# Fitting a helical minibinder to an ANTAR domain-containing protein

The site on this ANTAR domain-containing protein from Methylococcus geothermalis poses a problem of mixed chemistry. Its helices present a long, largely nonpolar surface of leucine, valine, methionine, alanine and phenylalanine, bordered by acidic side chains. A binder must cover that surface while accommodating the charges beside it. Ours has 92 residues and meets the target with two helices.

All structures and outcomes here are computed, and no experiment backs them.

Target sequence: MRDANAVERMNGALQTAGMAARSVAAGLVLLRMNRSEDPGLTDDEYEAFCWGLEQSVMEVAEVLDMAMHMLRTQTEETAHDPAQR

Starting binder: PTREERRRAERRAEILAFERRLKERSRATDRFLEDLARRSIQRVRDEAGGDDGPETRALVANIERVYDTIMAKRAILARPAQPVIDALLELV

The two are predicted to dock like this:
């Protein structure tokens, strides 16, 4: 029961991350396609703002990787140590 | 402590270290973007020779809009991290 609730919360959080990443990816594409619509920025400044957003996308990927790593490790330990069941 | 207890403690420590690194990098990126916006605005004002007419104000407003948009999207992307971390700590 405790594990099922934690899995449900994890699944919801991962779904939220996926939706957010898709939303930002679409926004990032539009930002780069419409460069001329951001007057006042130099090319270097524009790229630096994009870099900042890219850091957030990378952070989402790292959270997903950590979750996958931890869940895989826990599953392997349970499978190889029946006395813990 | 038992072997199981030791392994659980190691997994928790790994998750907490990850949380710390993630937050430290996010804060550093925030500081970078804030400084970038400030420097970009100052550059626009310097190029205008201190003139604060409608054209200069429009350029500054656009930089602020870009900064605000980036920060809003970063906030959306950041939202799931804490629930995921919290759930991992419960599961391990």
């Amino acid at each position: 029961m405790r594990d099922a609730n934690a899995v449900e919360r994890m699944n919801g959080a991962l779904q939220t991350a996926g939706m957010a990443a898709r939303s930002v990816a679409a926004g990032l594409v539009l930002l780069r396609m419409n460069r001329s619509e951001d007057p006042g920025l130099t090319d270097d400044e524009y790229e630096a703002f994009c870099w900042g957003l890219e850091q957030s996308v990378m952070e989402v990927a790292e959270v997903l990787d950590m979750a996958m790593h931890m869940l895989r490790t826990q599953t392997e330990e349970t499978a190889h140590d029946p006395a813990q069941r | 402590p038992t072997r199981e207890e030791r392994r659980r403690a190691e997994r928790r420590a790994e998750i907490l270290a990850f949380e710390r690194r993630l937050k430290e990098r996010s804060r550093a990126t925030d500081r970078f973007l804030e400084d970038l916006a400030r420097r970009s605005i100052q550059r626009v004002r310097d190029e205008a020779g201190g003139d604060d007419g409608p054209e200069t104000r429009a350029l500054v407003a656009n930089i602020e809009r870009v900064y605000d948009t980036i920060m809003a999207k970063r906030a959306i992307l950041a939202r799931p991290a804490q629930p995921v971390i919290d759930a991992l700590l419960e599961l391990v």

Each variant is built on and compared with the working design, the best one so far. Replacements are always in the binder, and the residues they contact belong to the target.

## 1. Glu4 to Arg, Thr69 to Ile

Glu4, in the first helix, only grazes the target's Gln84, and Thr69, in the second, has no stable partner. Predicted binding is essentially unchanged, so the starting binder remains the working design. Arg4 forms a salt bridge with Asp81 and rests against Gln84, while Ile69 finds no partner. An ion pair near the end of the target chain may be too exposed to add much.

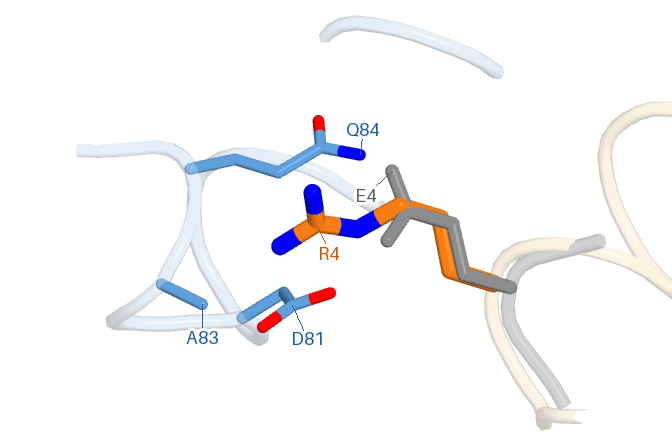
Glu4 to Arg beside target Asp81 and Gln84, with the old side chain gray, the new one orange and target residues blue. In every panel, a dashed line is a polar contact in that particular model; the text goes by what most predictions agree on, which may be fewer bonds.

## 2. Glu14 to Arg, Leu77 to Asn

Glu14 hydrogen-bonds to the target's His69 and touches Met70. Leu77, in the second helix, lies against Ala20, Ala21, Val24, Ser56 and Val60. The predicted effect is neutral, and neither replacement is kept. Arg14 only brushes the target. Asn77 retains Ala20, Val24 and Ser56 and hydrogen-bonds to the Ser56 backbone, which may compensate for lost nonpolar contact.

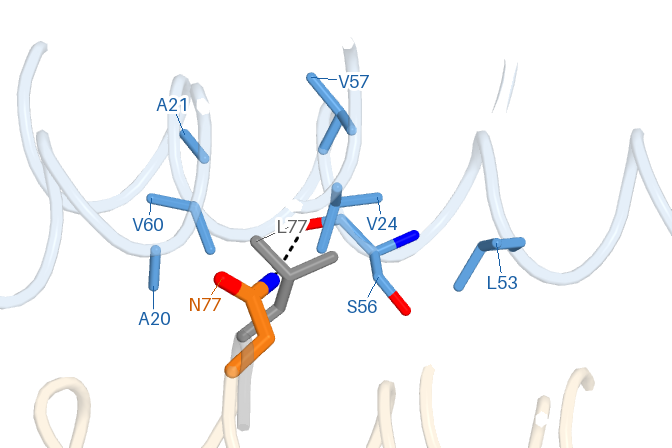
Leu77 to Asn among target Ala20, Val24, Ser56 and Val60.

## 3. Lys73 to Leu, Pro83 to Gln

Both sit in the second helix, where Lys73 leans on the target's Leu53 and Pro83 has no lasting contact. The pair is computed to be favorable, and this becomes the working design. Leu73 reaches Val24 and Gly27 as well as Leu53, and Gln83 meets Ala13. Leucine plausibly suits this nonpolar patch better than a charged lysine, and removing proline may steady the helix, but the effects cannot be separated.

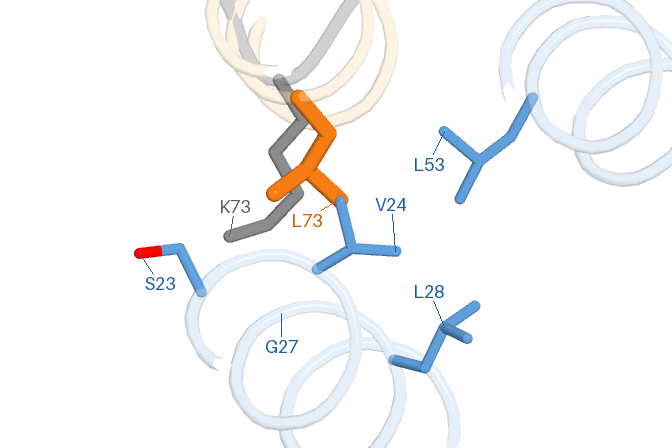
Lys73 to Leu near target Val24, Gly27 and Leu53.

## 4. Arg3 to Gly, Ala81 to Met

Arg3 has no regular partner, and Ala81 just reaches the target's Val60 and Val63. The variant is about level by the score and is set aside. Met81 packs against both valines, while Gly3 stays out of contact. Small losses elsewhere, including the packing of binder Arg74 on target Ser56, may offset the gain.

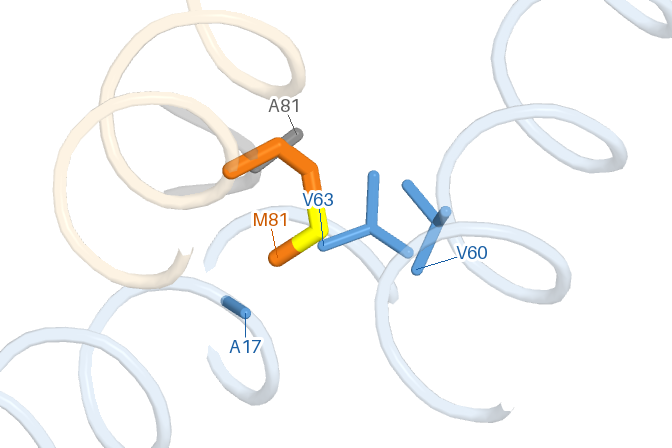
Ala81 to Met beside target Val60 and Val63.

## 5. Ser26 to Pro, Ile76 to Ala

Ser26 skims the target's Glu59 from the first helix, and Ile76 covers Ala20 and Ser23 from the second. These replacements are expected neither to help nor to hurt, and the working design stands. Pro26 remains marginal and Ala76 barely reaches Ala20. Binder Leu73 picks up Ser23, perhaps making up for the shorter side chain.

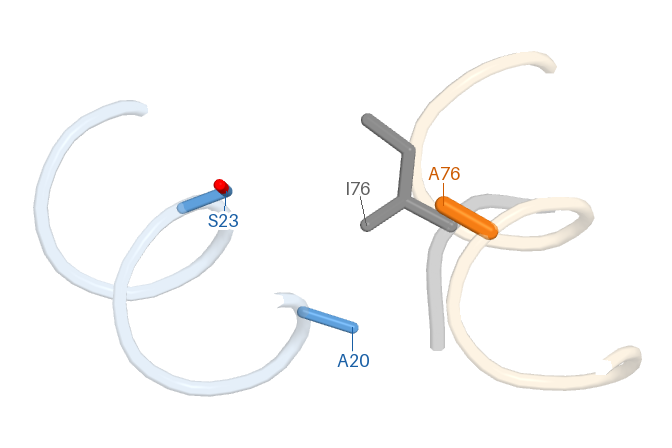
Ile76 to Ala opposite target Ala20 and Ser23.

## 6. Leu36 to Ile, Arg74 to Glu

Leu36 lies on the target's Glu45, Ala48 and Phe49. Arg74 rests on Leu53 and Ser56 and hydrogen-bonds to Ser56 and the Gly52 backbone. Predicted binding is sharply reduced, and the variant is dropped. The binder shifts on the target, Ile36 retains only Phe49, and Glu74 scarcely touches Ser56. Glutamate is shorter than arginine and cannot donate the same hydrogen bonds, making it a likely cause, although it is not tested alone.

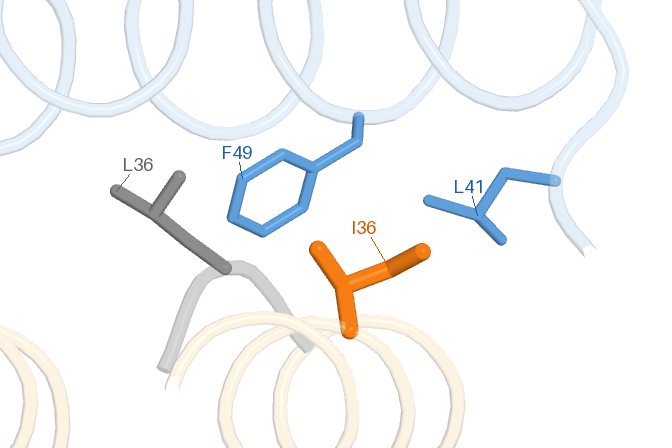
Leu36 to Ile near target Leu41 and Phe49, with the old binder superimposed on the new pose.

## 7. Phe18 to Gln, Leu33 to Trp

In the first helix, Phe18 spans the target's Glu62, Val63 and Met66, while Leu33 sits on Phe49 and Gly52. The predicted effect is negative, so both are discarded. Gln18 holds only Met66. Trp33 adds Leu53 and a hydrogen bond to the Phe49 backbone, but binder Arg74 loses its bond to the Gly52 backbone. Lost aromatic packing, crowding near Gly52, or both could be responsible.

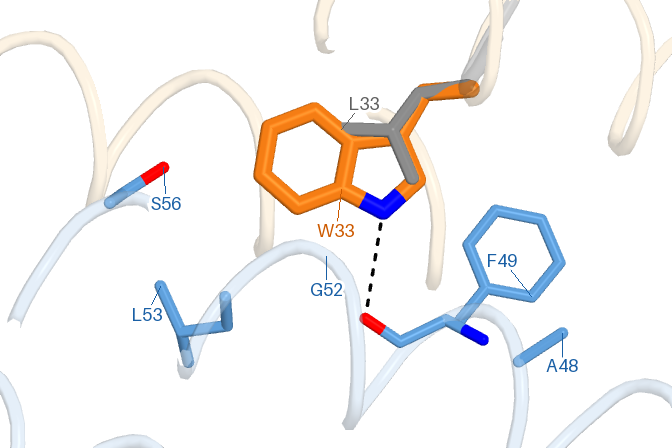
Leu33 to Trp over target Phe49, Gly52 and Leu53.

## 8. Ser26 to Asp, Arg31 to Ala, Thr69 to Ile

Ser26 lightly touches the target's Glu59, Arg31 has no steady partner, and Thr69 now rests on Leu31. Predicted binding is improved, and all three replacements enter the working design. Ile69 keeps the Leu31 contact, Ala31 has none, and binder Asn62 gains a hydrogen bond to target Asn34. Asp26 puts a negative charge beside Glu59, normally a liability.

The contacts do not fully explain the gain. Isoleucine may suit Leu31 better than threonine does, an advantage it would lack in variant 1, where it made no contact.

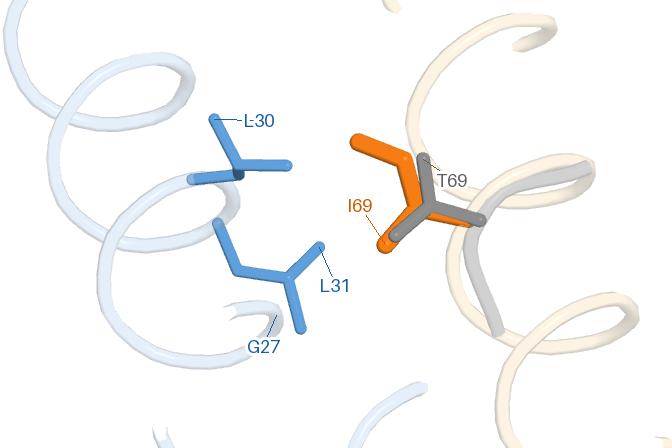
Thr69 to Ile beside target Gly27, Leu30 and Leu31.

## 9. Arg43 to Val, Ile63 to Met, Ala81 to Tyr

Arg43 forms a salt bridge with the target's Glu45, touches Thr42 and hydrogen-bonds to the Gly40 backbone. Ile63 rests on Leu41, and Ala81 grazes Val60 and Val63. The variant is far inferior by the score and is not kept. Val43 loses all of those interactions, Met63 still meets Leu41, and Tyr81 reaches Glu59 and Val63. Releasing the grip on the target's loop is a plausible cause, though the other replacements may contribute.

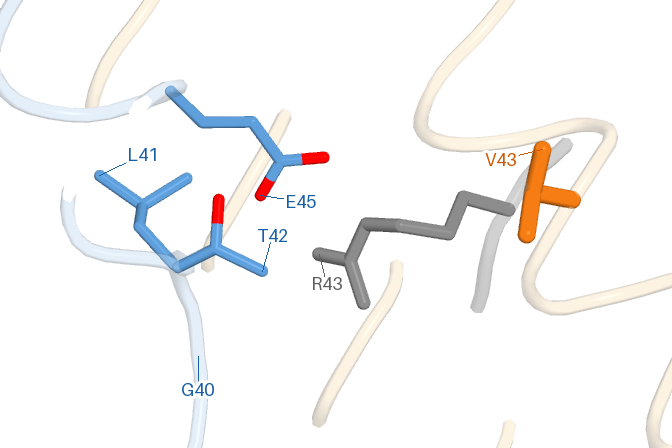
Arg43 to Val near target Gly40, Thr42 and Glu45.

## 10. Leu59 to Tyr, Asn62 to Leu, Ile70 to Ala

Along the second helix, Leu59 touches the target's Gly40, Asn62 bonds to Asn34 and touches Asp38, and Ile70 packs against Leu31, Phe49 and Leu53. The set is expected to hurt considerably and is rejected. Tyr59 adds Pro39, but Leu62 cannot supply the hydrogen bond, and Ala70 retains only Leu53. A gap in the nonpolar core, together with the missing polar contact, could explain the drop.

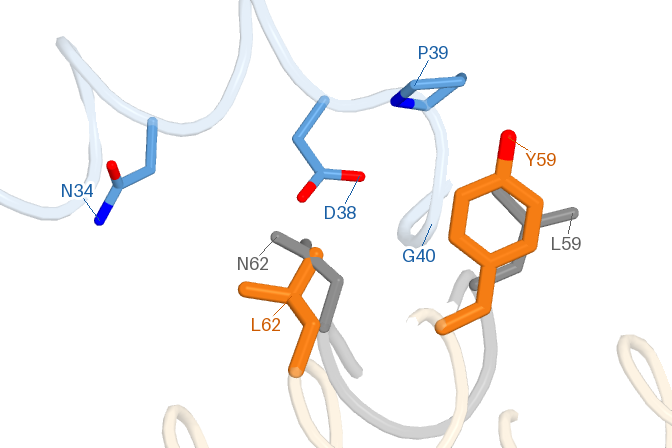
Asn62 to Leu and Leu59 to Tyr beside target Asn34, Asp38, Pro39 and Gly40.

## 11. Arg65 to Ser, Val66 to Leu, Val92 to Thr

Arg65 hydrogen-bonds to the target's Asn34, Val66 nestles among Leu31, Leu41 and Phe49, and the terminal Val92 brushes Met70 and Gln74. The combination is computed to be unfavorable, leaving the working design as it is. Ser65 and Thr92 have no stable contacts. Leu66 keeps Phe49 but trades Leu31 and Leu41 for Tyr46, and binder Asn62 also lets go of Asn34. Both shape fit and hydrogen bonding appear to suffer.

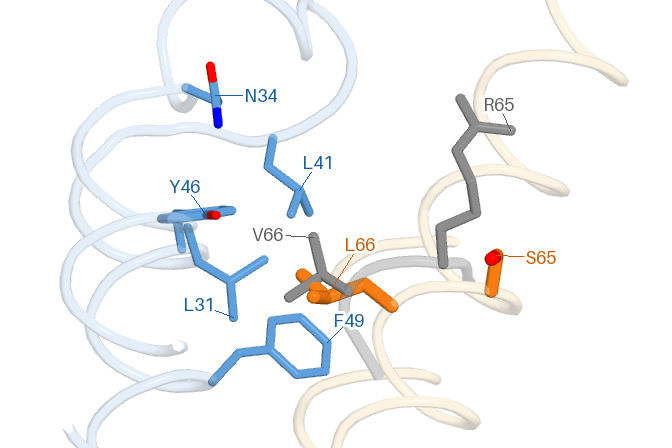
Val66 to Leu and Arg65 to Ser near target Leu31, Asn34, Leu41, Tyr46 and Phe49.

## 12. Arg25 to Lys, Ala37 to Tyr, Glu90 to Asp

Arg25 pairs with the target's Glu62, Ala37 touches Phe49, and Glu90 lies against Arg9 in a salt bridge. Predicted binding hardly moves, and nothing is carried forward. Lys25 and Asp90 preserve the salt bridges, and Tyr37 still touches Phe49. Retaining the same charges and partners probably explains the tie.

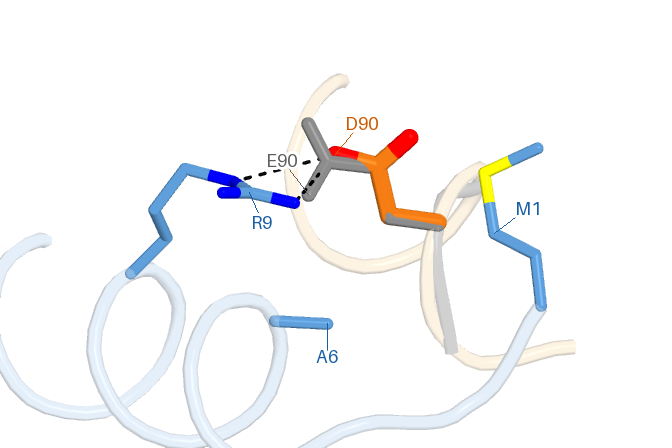
Glu90 to Asp near target Ala6 and Arg9.

## 13. Arg25 to Thr, Leu36 to Asn, Glu90 to Asp

Arg25 and Glu90 again start in salt bridges with the target's Glu62 and Arg9, while Leu36 covers Ala48 and Phe49. The predicted effect is negligible, so the working design stays. Thr25 loses its bridge, which seems dispensable, and Asp90 keeps its own. Asn36 stays on Phe49 and hydrogen-bonds to the Glu45 backbone. This tolerance at position 36 points further toward Glu74 as the trouble in variant 6.

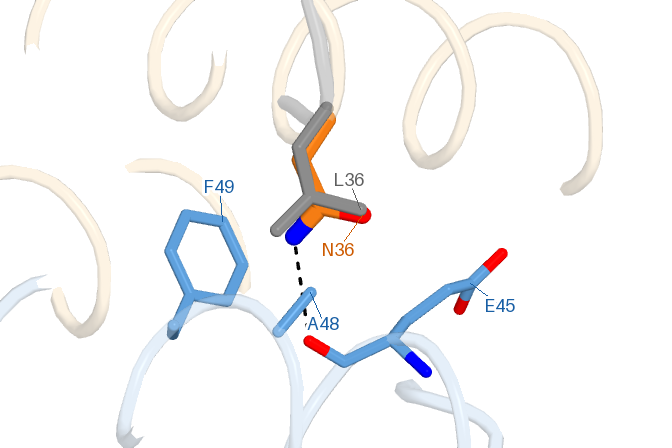
Leu36 to Asn beside target Glu45, Ala48 and Phe49.

## 14. Leu33 to Arg, Leu77 to Phe, Leu88 to Ile

Leu33 covers the target's Phe49 and Gly52, and Leu77 contacts Val24, Ser56, Val57 and Val60. Leu88 sits among Met10, Met66, Ala67, Met70 and Leu71. The predicted effect is strongly negative, and the leucines stay. Arg33 exchanges its packing for hydrogen bonds to Ser56 and the Gly52 backbone. Phe77 gains Ala20 and Ala21 but loses Ser56, and Ile88 gives up Met66 and Leu71. A charge on nonpolar surface and poorer shape matching are both plausible costs.

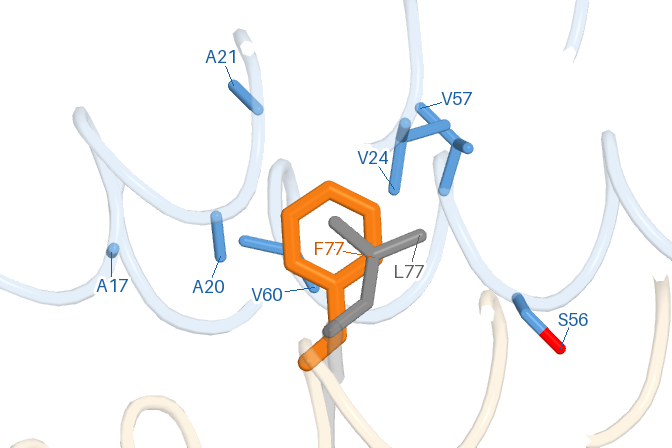
Leu77 to Phe among target Ala20, Ala21, Val24, Val57 and Val60.

## 15. Arg43 to Gln, Leu88 to Trp

Arg43 holds the target's Gly40, Thr42 and Glu45, while Leu88 occupies the patch around Met10 and Ala67 at the opposite end of the interface. The pair is expected to hurt and is not adopted. Gln43, like valine earlier, makes no lasting contact. Trp88 loses Met66 and Ala67, and binder Leu91 loses its backbone hydrogen bond to target Gln74. The missing charge or the bulky ring could each account for this.

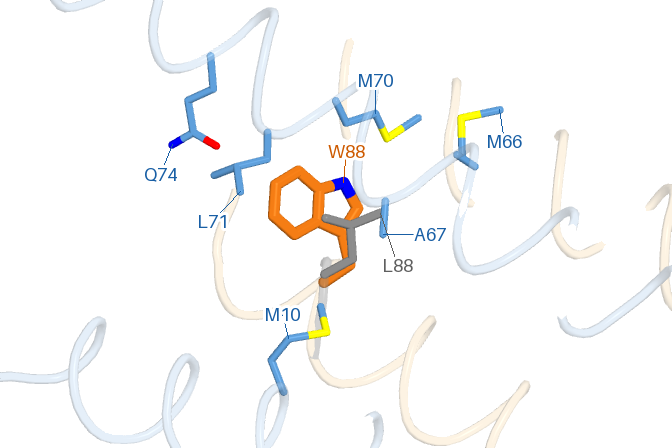
Leu88 to Trp near target Met10, Met66, Ala67, Met70 and Leu71.

## 16. Asp26 to Ser, Ile69 to Thr, Leu73 to Lys

These replacements restore starting residues. Asp26 lies near the target's Glu59, Ile69 rests on Leu31, and Leu73 covers Gly27 and Leu53. The variant is inferior by the score, so the reversions are dropped. Ser26 removes the like-charge pairing, but Thr69 loses Leu31 and Lys73 keeps only Leu53. Binder Ile76 also leaves Ala20 and Ser23. This supports a joint role for nonpolar residues at 69 and 73 without isolating either.

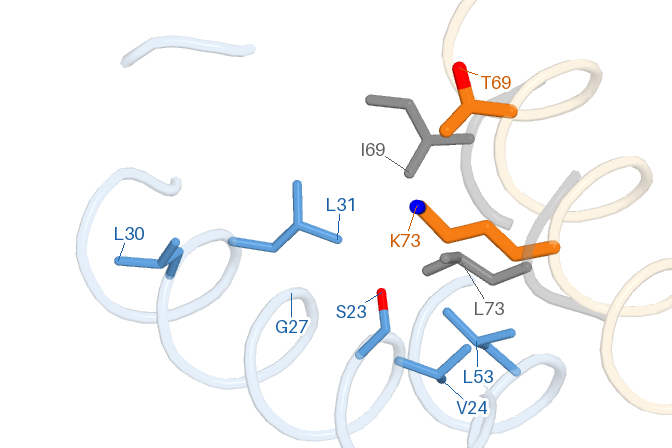
Leu73 to Lys and Ile69 to Thr facing target Gly27, Leu31 and Leu53.

## 17. Asp26 to Gln, Phe32 to Arg, Val84 to Leu

Asp26 neighbors the target's Glu59, Phe32 lies on Ala48 and Trp51, and Val84 touches Met10, Ala13 and Val63. Predicted binding stays about the same, and the working design is retained. Gln26 hydrogen-bonds to Glu59, Arg32 keeps only Trp51, and Leu84 trades Met10 for Leu14 and Leu64. Gains and losses may simply cancel.

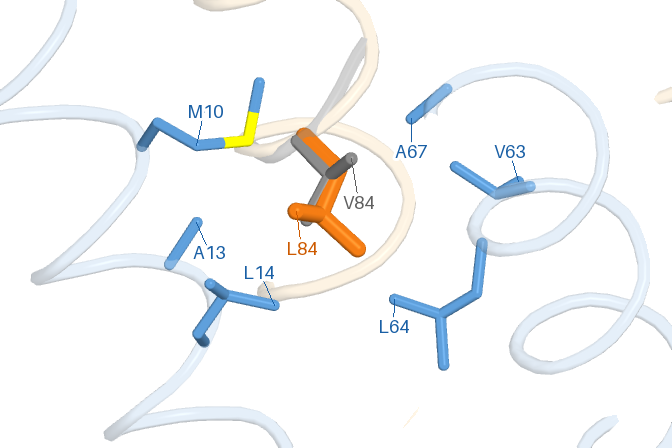
Val84 to Leu among target Met10, Ala13, Leu14, Val63 and Leu64.

## 18. Phe32 to Gln, Ile63 to Met

Phe32 covers the target's Ala48 and Trp51, and Ile63 sits against Leu41. The pair is computed to be highly unfavorable and is discarded. Gln32 hardly reaches Trp51, whereas arginine maintained that contact. Met63 keeps Leu41, but binder Arg43 no longer packs on Thr42 and Glu45. Both variants carrying Met63 fare much worse, so it may disturb this corner, though neither tests it alone.

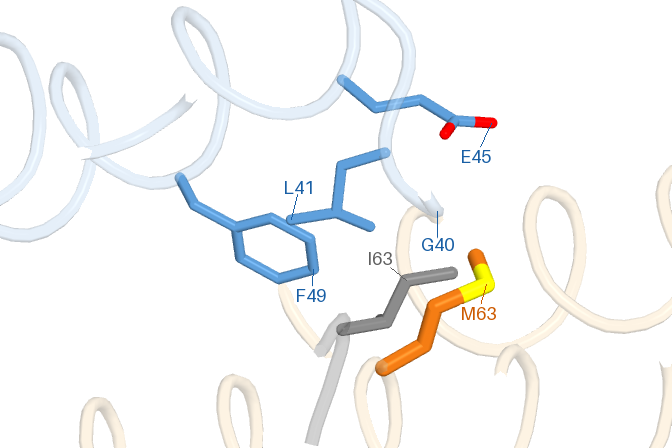
Ile63 to Met near target Gly40, Leu41, Glu45 and Phe49.

## What this target wants from a binder

The best design is variant 8, which carries Asp26, Ala31, Ile69, Leu73 and Gln83. Its modelled interface is confident, and it is far superior to the starting binder by the score.

Final binder: PTREERRRAERRAEILAFERRLKERDRATDAFLEDLARRSIQRVRDEAGGDDGPETRALVANIERVYDIIMALRAILARPAQQVIDALLELV

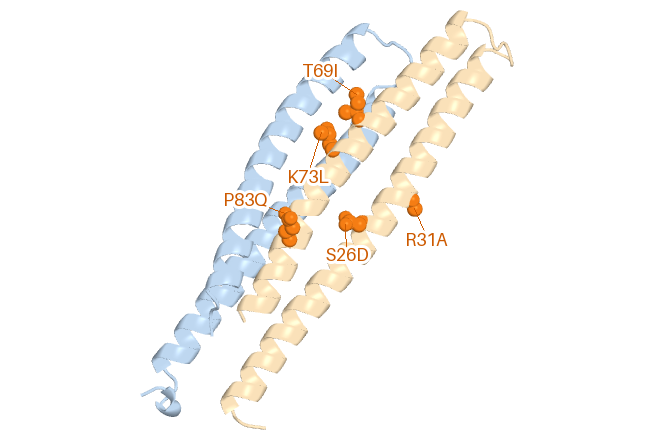
The final complex, with the target pale blue, the binder pale orange and side chains that differ from the start as orange spheres.

Because replacements come in groups, the lessons for single positions are inferences. The predictions favor a continuous, closely fitted nonpolar face. Binder Leu33, Val66, Ile69, Ile70 and Leu73 cover the target around Leu31, Phe49 and Leu53, with Ile63 on Leu41. Binder Phe18 covers target Val63 and Met66, and Leu88 fits between target Met10 and Met70. Position 32 seems to need a side chain able to lie against target Trp51.

Among polar residues, the predictions favor binder Arg43 at target Gly40 and Glu45, Arg74 at target Ser56, and hydrogen-bonding side chains at 62 and 65 for target Asn34. Binder positions 4, 14, 25, 26, 37, 76 and 90 look more forgiving, and asparagine is tolerated at 36 and 77.

The predictions argue against removing those arginines, shrinking Ile70, placing methionine at 63, or introducing charge or excess bulk where leucine already fits. Extra salt bridges and larger side chains do not, by themselves, reliably improve predicted binding.